A tyrosine marked the site on our target, standing on a helix with one glycine right beside it and another a turn further along. The target was a Rap1a immunity protein domain-containing protein from Colwellia, possibly just one domain of it, and the binder was an 84-residue helical minibinder.

The target sequence: MRNIFLTIISFSLFISSASASYIDGNLLKSMSVAPVSENAHLQFVGYVVGVIDSNKQNNLCVDVPPNELTPLLDIVINYLANNPEKLNASGSDLIVEALIPKYSCTFTPKS

The starting binder: SEEELRRLARRYEFAERMVRRNQRIAARLERMLERVPEGSERGNMLLWMLFRANGKAQYYLEQMQYFAREYERVAAELAAAASS

That tyrosine was Y47, and the binder laid its second helix across it. Residues named this way are the target's unless I say otherwise, while positions always belong to the binder. All structures and binding outcomes here were computed, and none was measured.

We began with G to S at position 55, A to P at 68 and A to G at 79. The glycine grazed G46, Y47 and G50, and neither alanine made steady contact. The predicted interface was far less stable, and no reliable pose emerged. Serine may have crowded a close approach, while proline and glycine both tend to weaken helices.

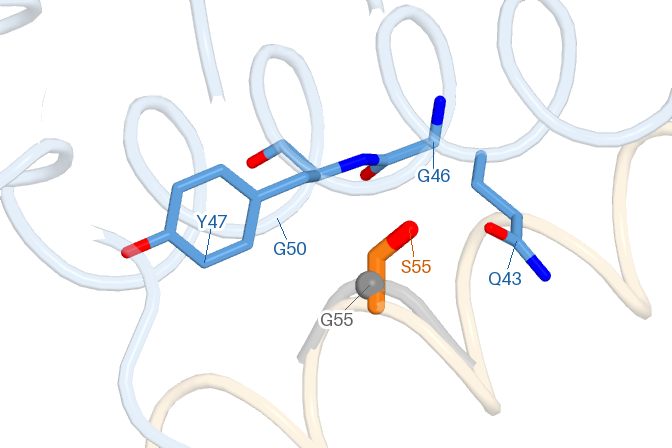
G to S at position 55, overlaid on the earlier pose near Q43, G46, Y47 and G50, with old side chains gray, new ones orange and target residues blue throughout. Here and below, any dashes link polar atoms that lie close in one sampled model; the text counts only contacts that most of the models share.

Next came Y to R at position 66 and A to F at 68, neither previously in steady contact. The prediction was an improvement, and both were kept. In a shifted pose, arginine lay against Y22, hydrogen-bonded to S90 and formed a salt bridge with D93, while phenylalanine reached I8. Either addition could have helped.

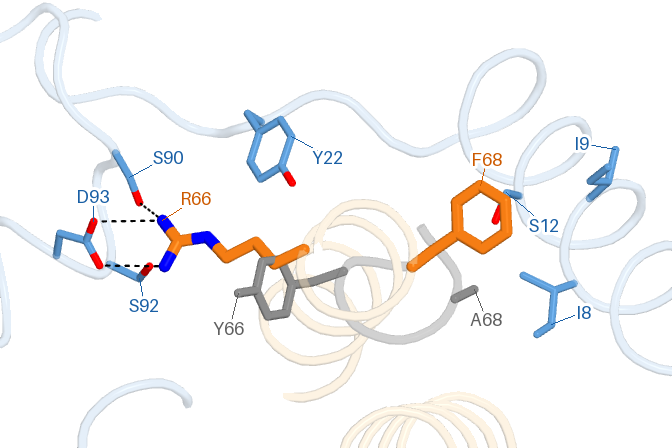
Y to R at position 66 and A to F at 68, near I8, Y22, S90 and D93.

The third design made R to V at position 52 and R to F at 66. The former arginine rested on V49 and paired with D53, and the latter held Y22, S90 and D93. The computed call was no real change, so neither was kept. The pose moved, valine met G46 and V49, and phenylalanine only brushed Y22. Apparently those salt bridges were dispensable here.

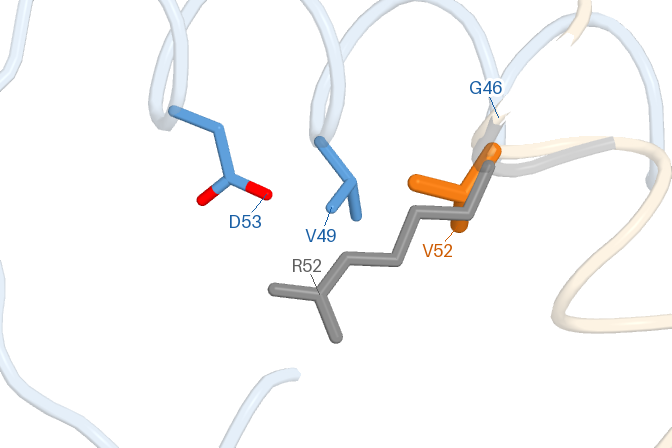
R to V at position 52, near G46, V49 and D53.

Then came F to Y at position 51, R to P at 52 and E to A at 62. The phenylalanine contacted N39, L42 and Q43, the arginine V49 and D53, and the glutamate Y22, I23 and Y47. Predicted affinity fell sharply, leaving no dependable pose. A proline in mid-helix was the natural suspect, though glutamate's lost hydrogen bonds may also have mattered.

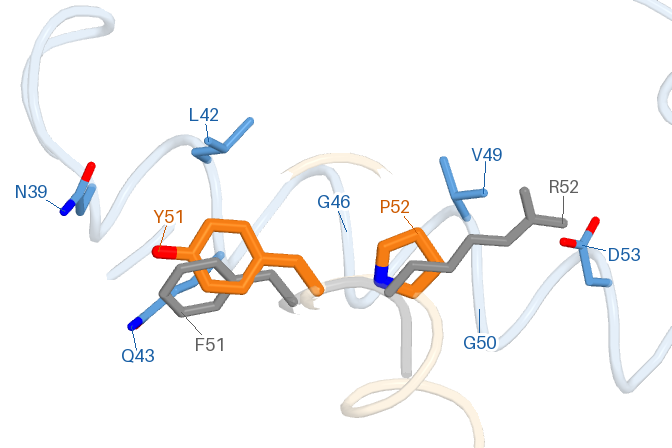
F to Y at position 51 and R to P at 52, near L42, Q43, V49 and D53.

Another design paired W to F at position 48 with F to Y at 51. The tryptophan touched V45, V49 and L69, and the phenylalanine N39, L42 and Q43. In the model the binder came out better at binding, and this became the best design so far. The pose adjusted, with the new phenylalanine covering L42, V45, G46 and V49, and tyrosine meeting L42, Q43 and G46. Glycine leaves its helix backbone exposed, and the rings plausibly fitted that hollow together.

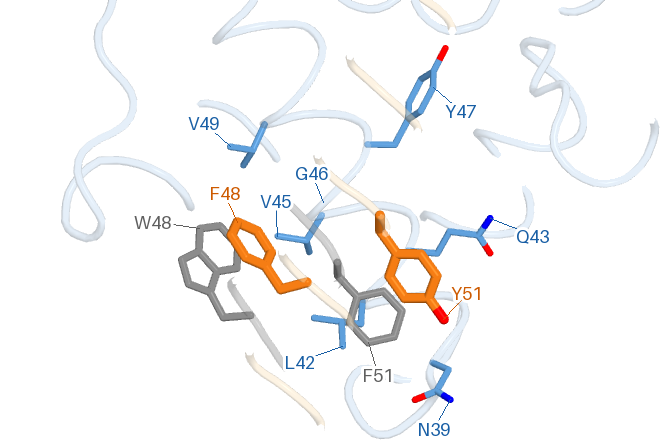
W to F at position 48 and F to Y at 51, near L42, Q43, V45, G46 and V49.

From there came F to W at position 48 and Q to L at 58. The phenylalanine covered that hollow, while glutamine lay against Y22 and hydrogen-bonded to Y47 and the backbone of I23. The binder was predicted to be impaired. In an altered pose, tryptophan reached only G46 and V49, and leucine only Y22 and I23. Leucine's side chain cannot hydrogen-bond, a likely cost alongside the reduced ring packing.

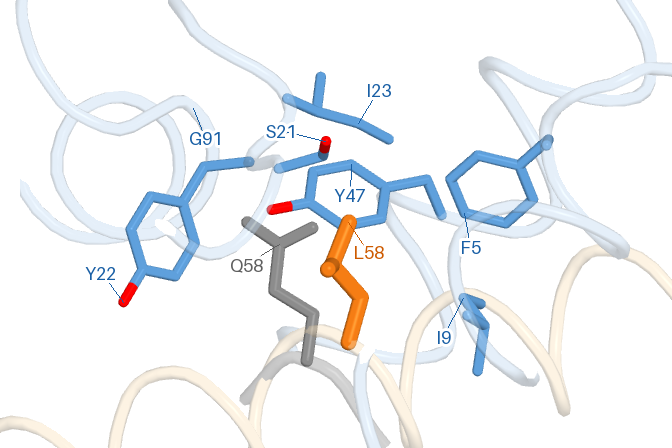
Q to L at position 58, near Y22, I23 and Y47.

A single replacement followed, Y to L at position 59, where tyrosine rested on S54 and N55 and hydrogen-bonded to N58. The modelled interface was much less stable. The binder shifted, and leucine touched V51, S54, N55 and S92 without that bond. This largely polar patch seemed to want more than hydrophobic bulk.

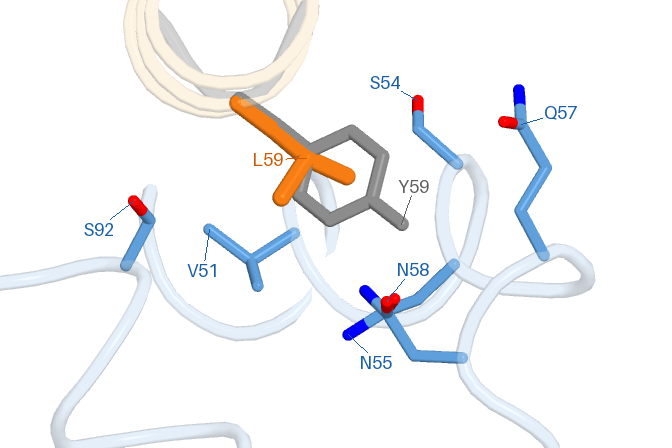
Y to L at position 59, near V51, S54, N55, N58 and S92.

The same tyrosine was replaced in Y to K at position 59, alongside R to K at 11, where arginine grazed Q57. The prediction was a large setback. Lysine 11 of the binder made no steady contact, while its lysine 59 reached V51, S54, N55, S92 and V96 and paired with D93. Even a salt bridge apparently could not stand in for the ring and its hydroxyl.

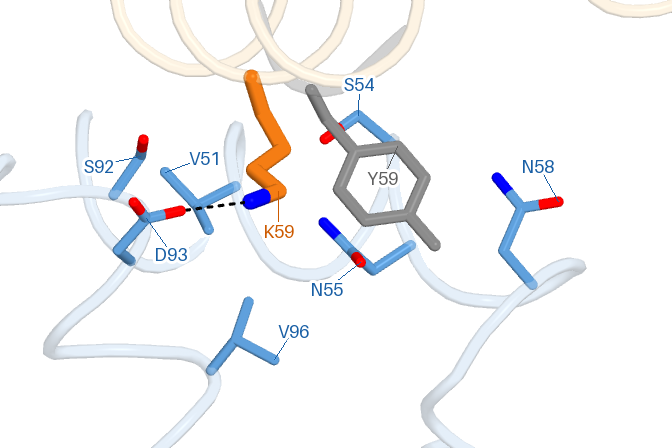
Y to K at position 59, near S54, N55, N58, D93 and V96.

Next were R to E at position 52, which had covered G46 and V49, and F to Y at 68, which had touched I4 and I8. The computed call was a loss. Glutamate kept G46 but sat near D53, and tyrosine kept only I8. Since valine had been tolerated at 52, repulsion between the acids seemed likelier than any need for arginine.

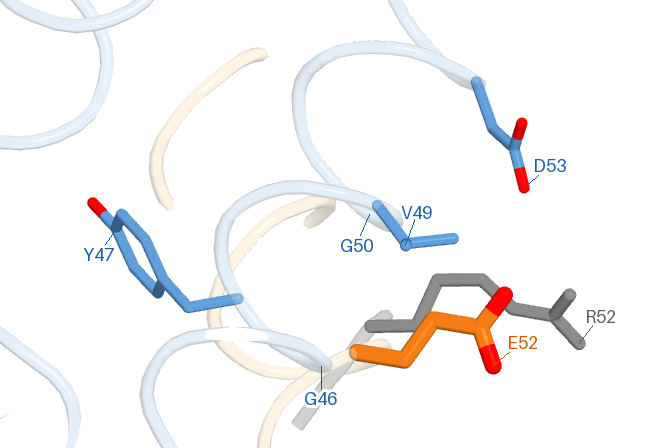
R to E at position 52, near G46, V49 and D53.

Then came F to L at position 48 and E to L at 62. The phenylalanine spanned L42, V45, G46 and V49, and the glutamate hydrogen-bonded to S90, close to D93. Expected affinity decreased steeply. With the pose displaced, the first leucine held only V45, and the second skimmed S90 and S92. Lost ring coverage and a lost hydrogen bond could each have contributed.

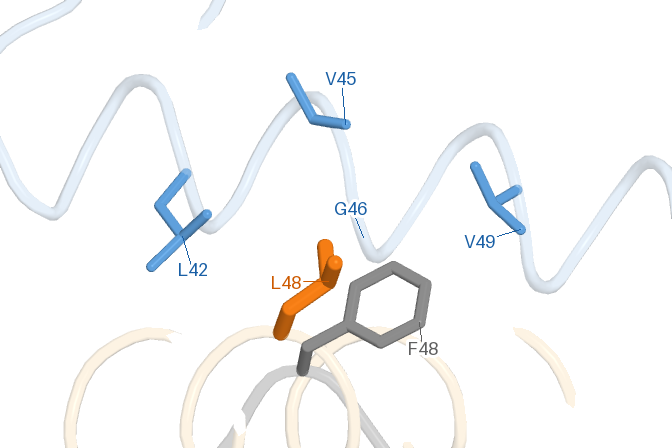
F to L at position 48, near L42, V45, G46 and V49.

G to Y at position 43 changed a residue with no steady contact. The model had this binder binding better, and it was carried forward. Tyrosine only brushed N39, but the pose shifted, bringing the binder's E38 and L47 to N39 and its N44 to L42. The benefit was probably indirect, perhaps through a firmer helix.

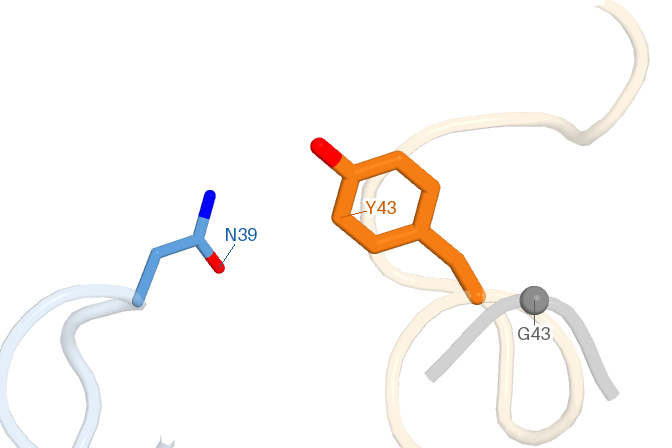
G to Y at position 43, near N39.

The following design made Y to E at position 43 and N to Q at 44, where tyrosine brushed N39 and asparagine rested on L42. Predicted binding was essentially unchanged, and neither was kept. Glutamate made no steady contact, and glutamine grazed L42. That suggested leaving glycine behind had mattered more than gaining a ring.

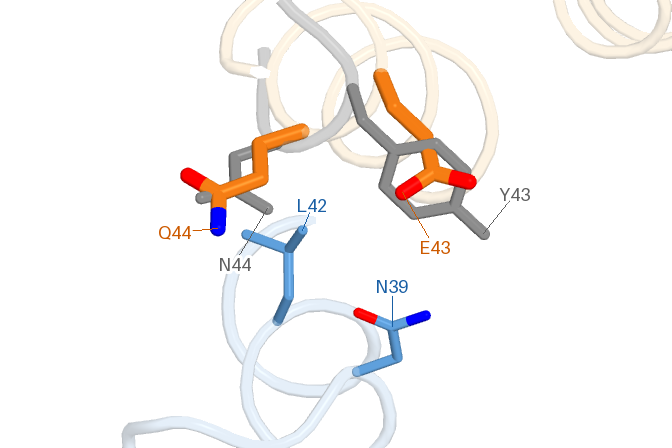
Y to E at position 43 and N to Q at 44, near N39 and L42.

Neither Q to E at position 63 nor F to L at 67 removed a steady contact. The interface was plausibly more stable in the prediction, making this the best design so far. Glutamate hydrogen-bonded to N58, which the binder's Y59 now also leaned on, while leucine stayed clear. Better engagement of N58 may explain it, though the replacements were not separated.

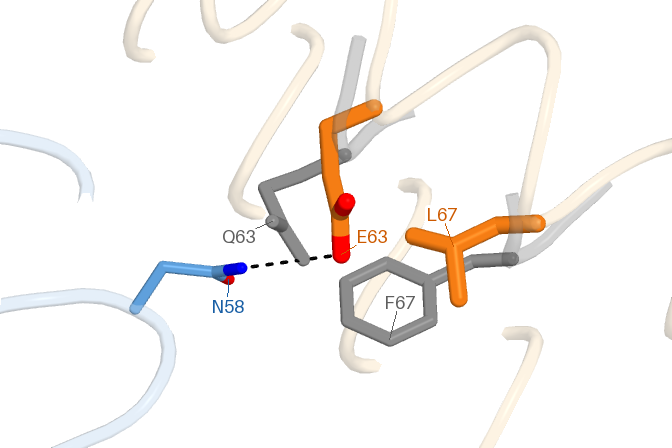
Q to E at position 63 and F to L at 67, near N58.

Then came E to P at position 38, a loop residue grazing N39, and A to R at 80, away from the target. The computed result was neutral, and neither was kept. Neither newcomer made steady contact, and a loop presumably accommodated proline more easily than a helix would.

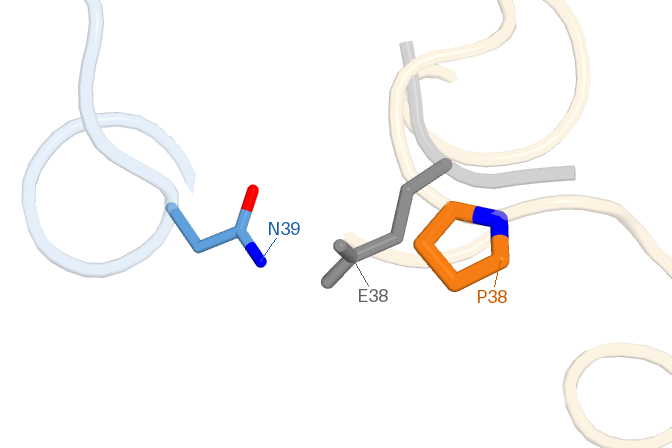
E to P at position 38, near N39.

F to R at position 14, on the first helix, replaced a ring resting on Q57. The predicted call was a loss. Arginine found no steady partner, and hydrogen bonds from the binder's Y60 to Q57 and its E63 to N58 disappeared. The ring may have supported this edge of the interface.

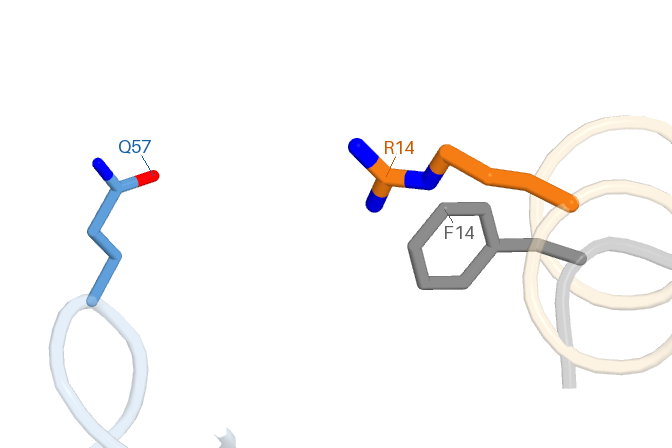
F to R at position 14, near Q57.

Next were R to H at position 52, which had lain along G46, V49 and G50, and M to T at 64, which had touched S12. Modelled affinity was maintained, and neither was adopted. Histidine covered V49 and G50 and hydrogen-bonded to D53, while threonine lost contact. The same bonds to Q57 and N58 vanished here too, so they were either compensated or insufficient to explain the previous result.

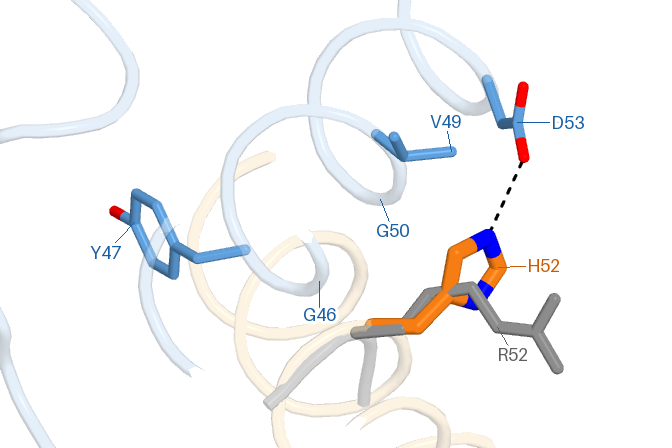
R to H at position 52, near G46, V49, G50 and D53.

Another design combined Y to N at position 60, L to A at 61 and F to A at 68. The tyrosine touched S54 and N58 and hydrogen-bonded to Q57, the leucine grazed I15 and S19, and the phenylalanine met I9. The binder appeared better at binding in the model, and all three were kept. Asparagine only brushed S54, the alanines made no steady contact, and the binder's K56 regained D53. The contacts did not readily explain this gain.

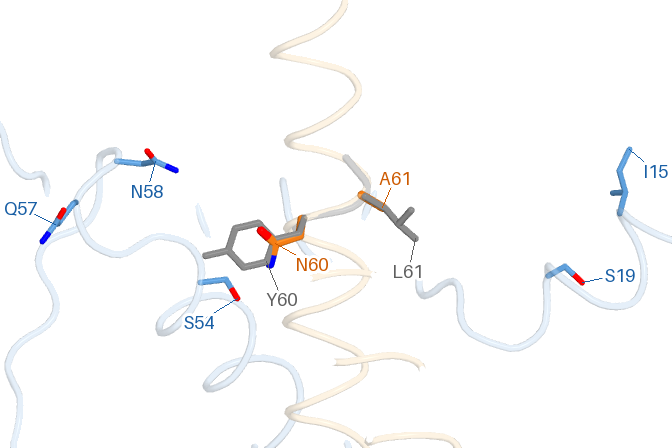
Y to N at position 60 and L to A at 61, near I15, S19, S54, Q57 and N58.

N to I at position 44 replaced the asparagine resting on L42. Predicted binding was impaired. Isoleucine only skimmed L42, and although the binder's nearby rings gained that residue, its L47, Y51 and R52 lost Q43, I23 and G50 respectively. Glutamine had been tolerated here, so the branched, nonpolar side chain perhaps fitted poorly.

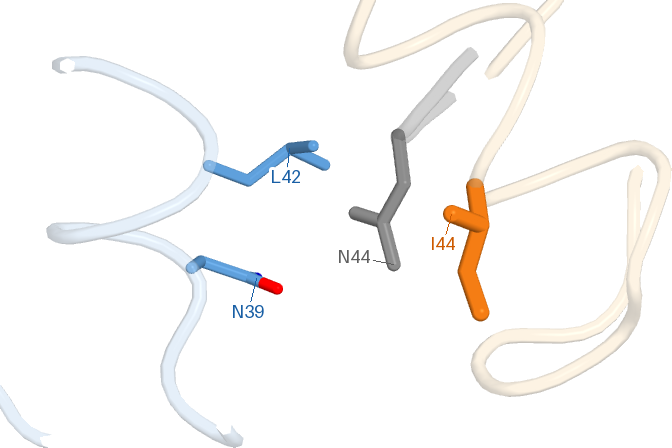
N to I at position 44, near N39 and L42.

Then came Y to D at position 59 and R to K at 66. The tyrosine lay on S54 and N55 and hydrogen-bonded to N55 and N58, while arginine paired with D93. The computed interface was far less stable, with no trustworthy pose. Because lysine preserved the charge, losing the tyrosine was the likelier cause.

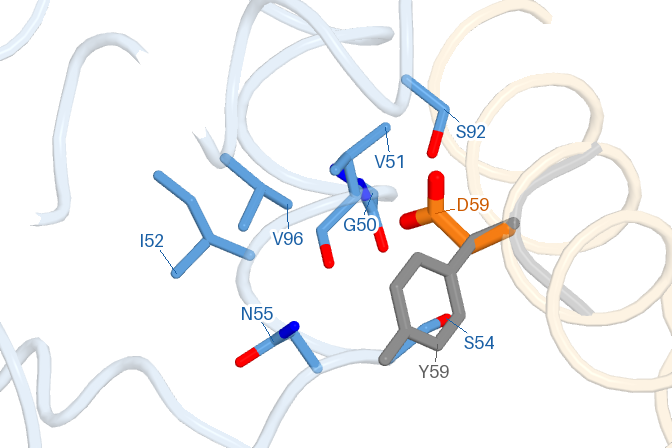
Y to D at position 59, overlaid on the earlier pose near V51, S54, N55 and S92.

The best design overall was the one that shrank positions 60, 61 and 68. It had a confidently predicted interface and was expected to bind far better than the start.

Its sequence: SEEELRRLARRYEFAERMVRRNQRIAARLERMLERVPEGSERYNMLLFMLYRANGKAQYNAEEMQRLAREYERVAAELAAAASS

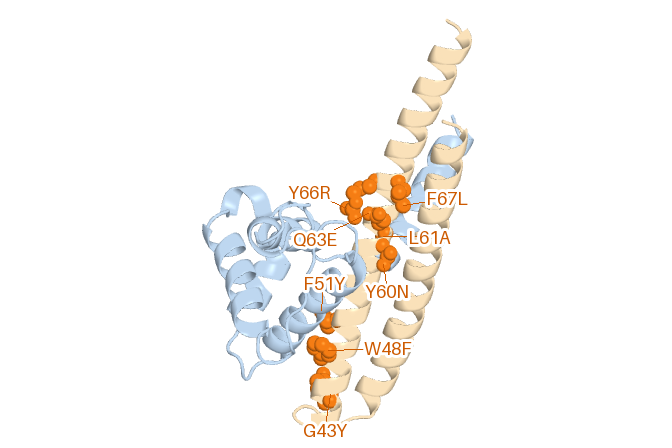
The final complex, with the target pale blue, the binder pale orange and side chains that differ from the start as orange spheres.

So what did this target want? Most clearly, the predictions favored tyrosine at position 59, lying on S54 and N55 and hydrogen-bonding to N55 and N58. They also favored phenylalanine at 48 and tyrosine at 51 around G46, glutamine at 58 for Y47 and the I23 backbone, and glutamate at 62 for S90 and S92, though these were tested only in combinations. Phenylalanine suited 14, a polar amide suited 44, and 43 did better without glycine. Arginines at 52 and 66 were replaceable, and bulk at 60, 61 and 68 was unnecessary. The predictions argued against proline within the binding helix, an acid facing D53, probably any side chain at 55, and above all giving up the tyrosine at 59.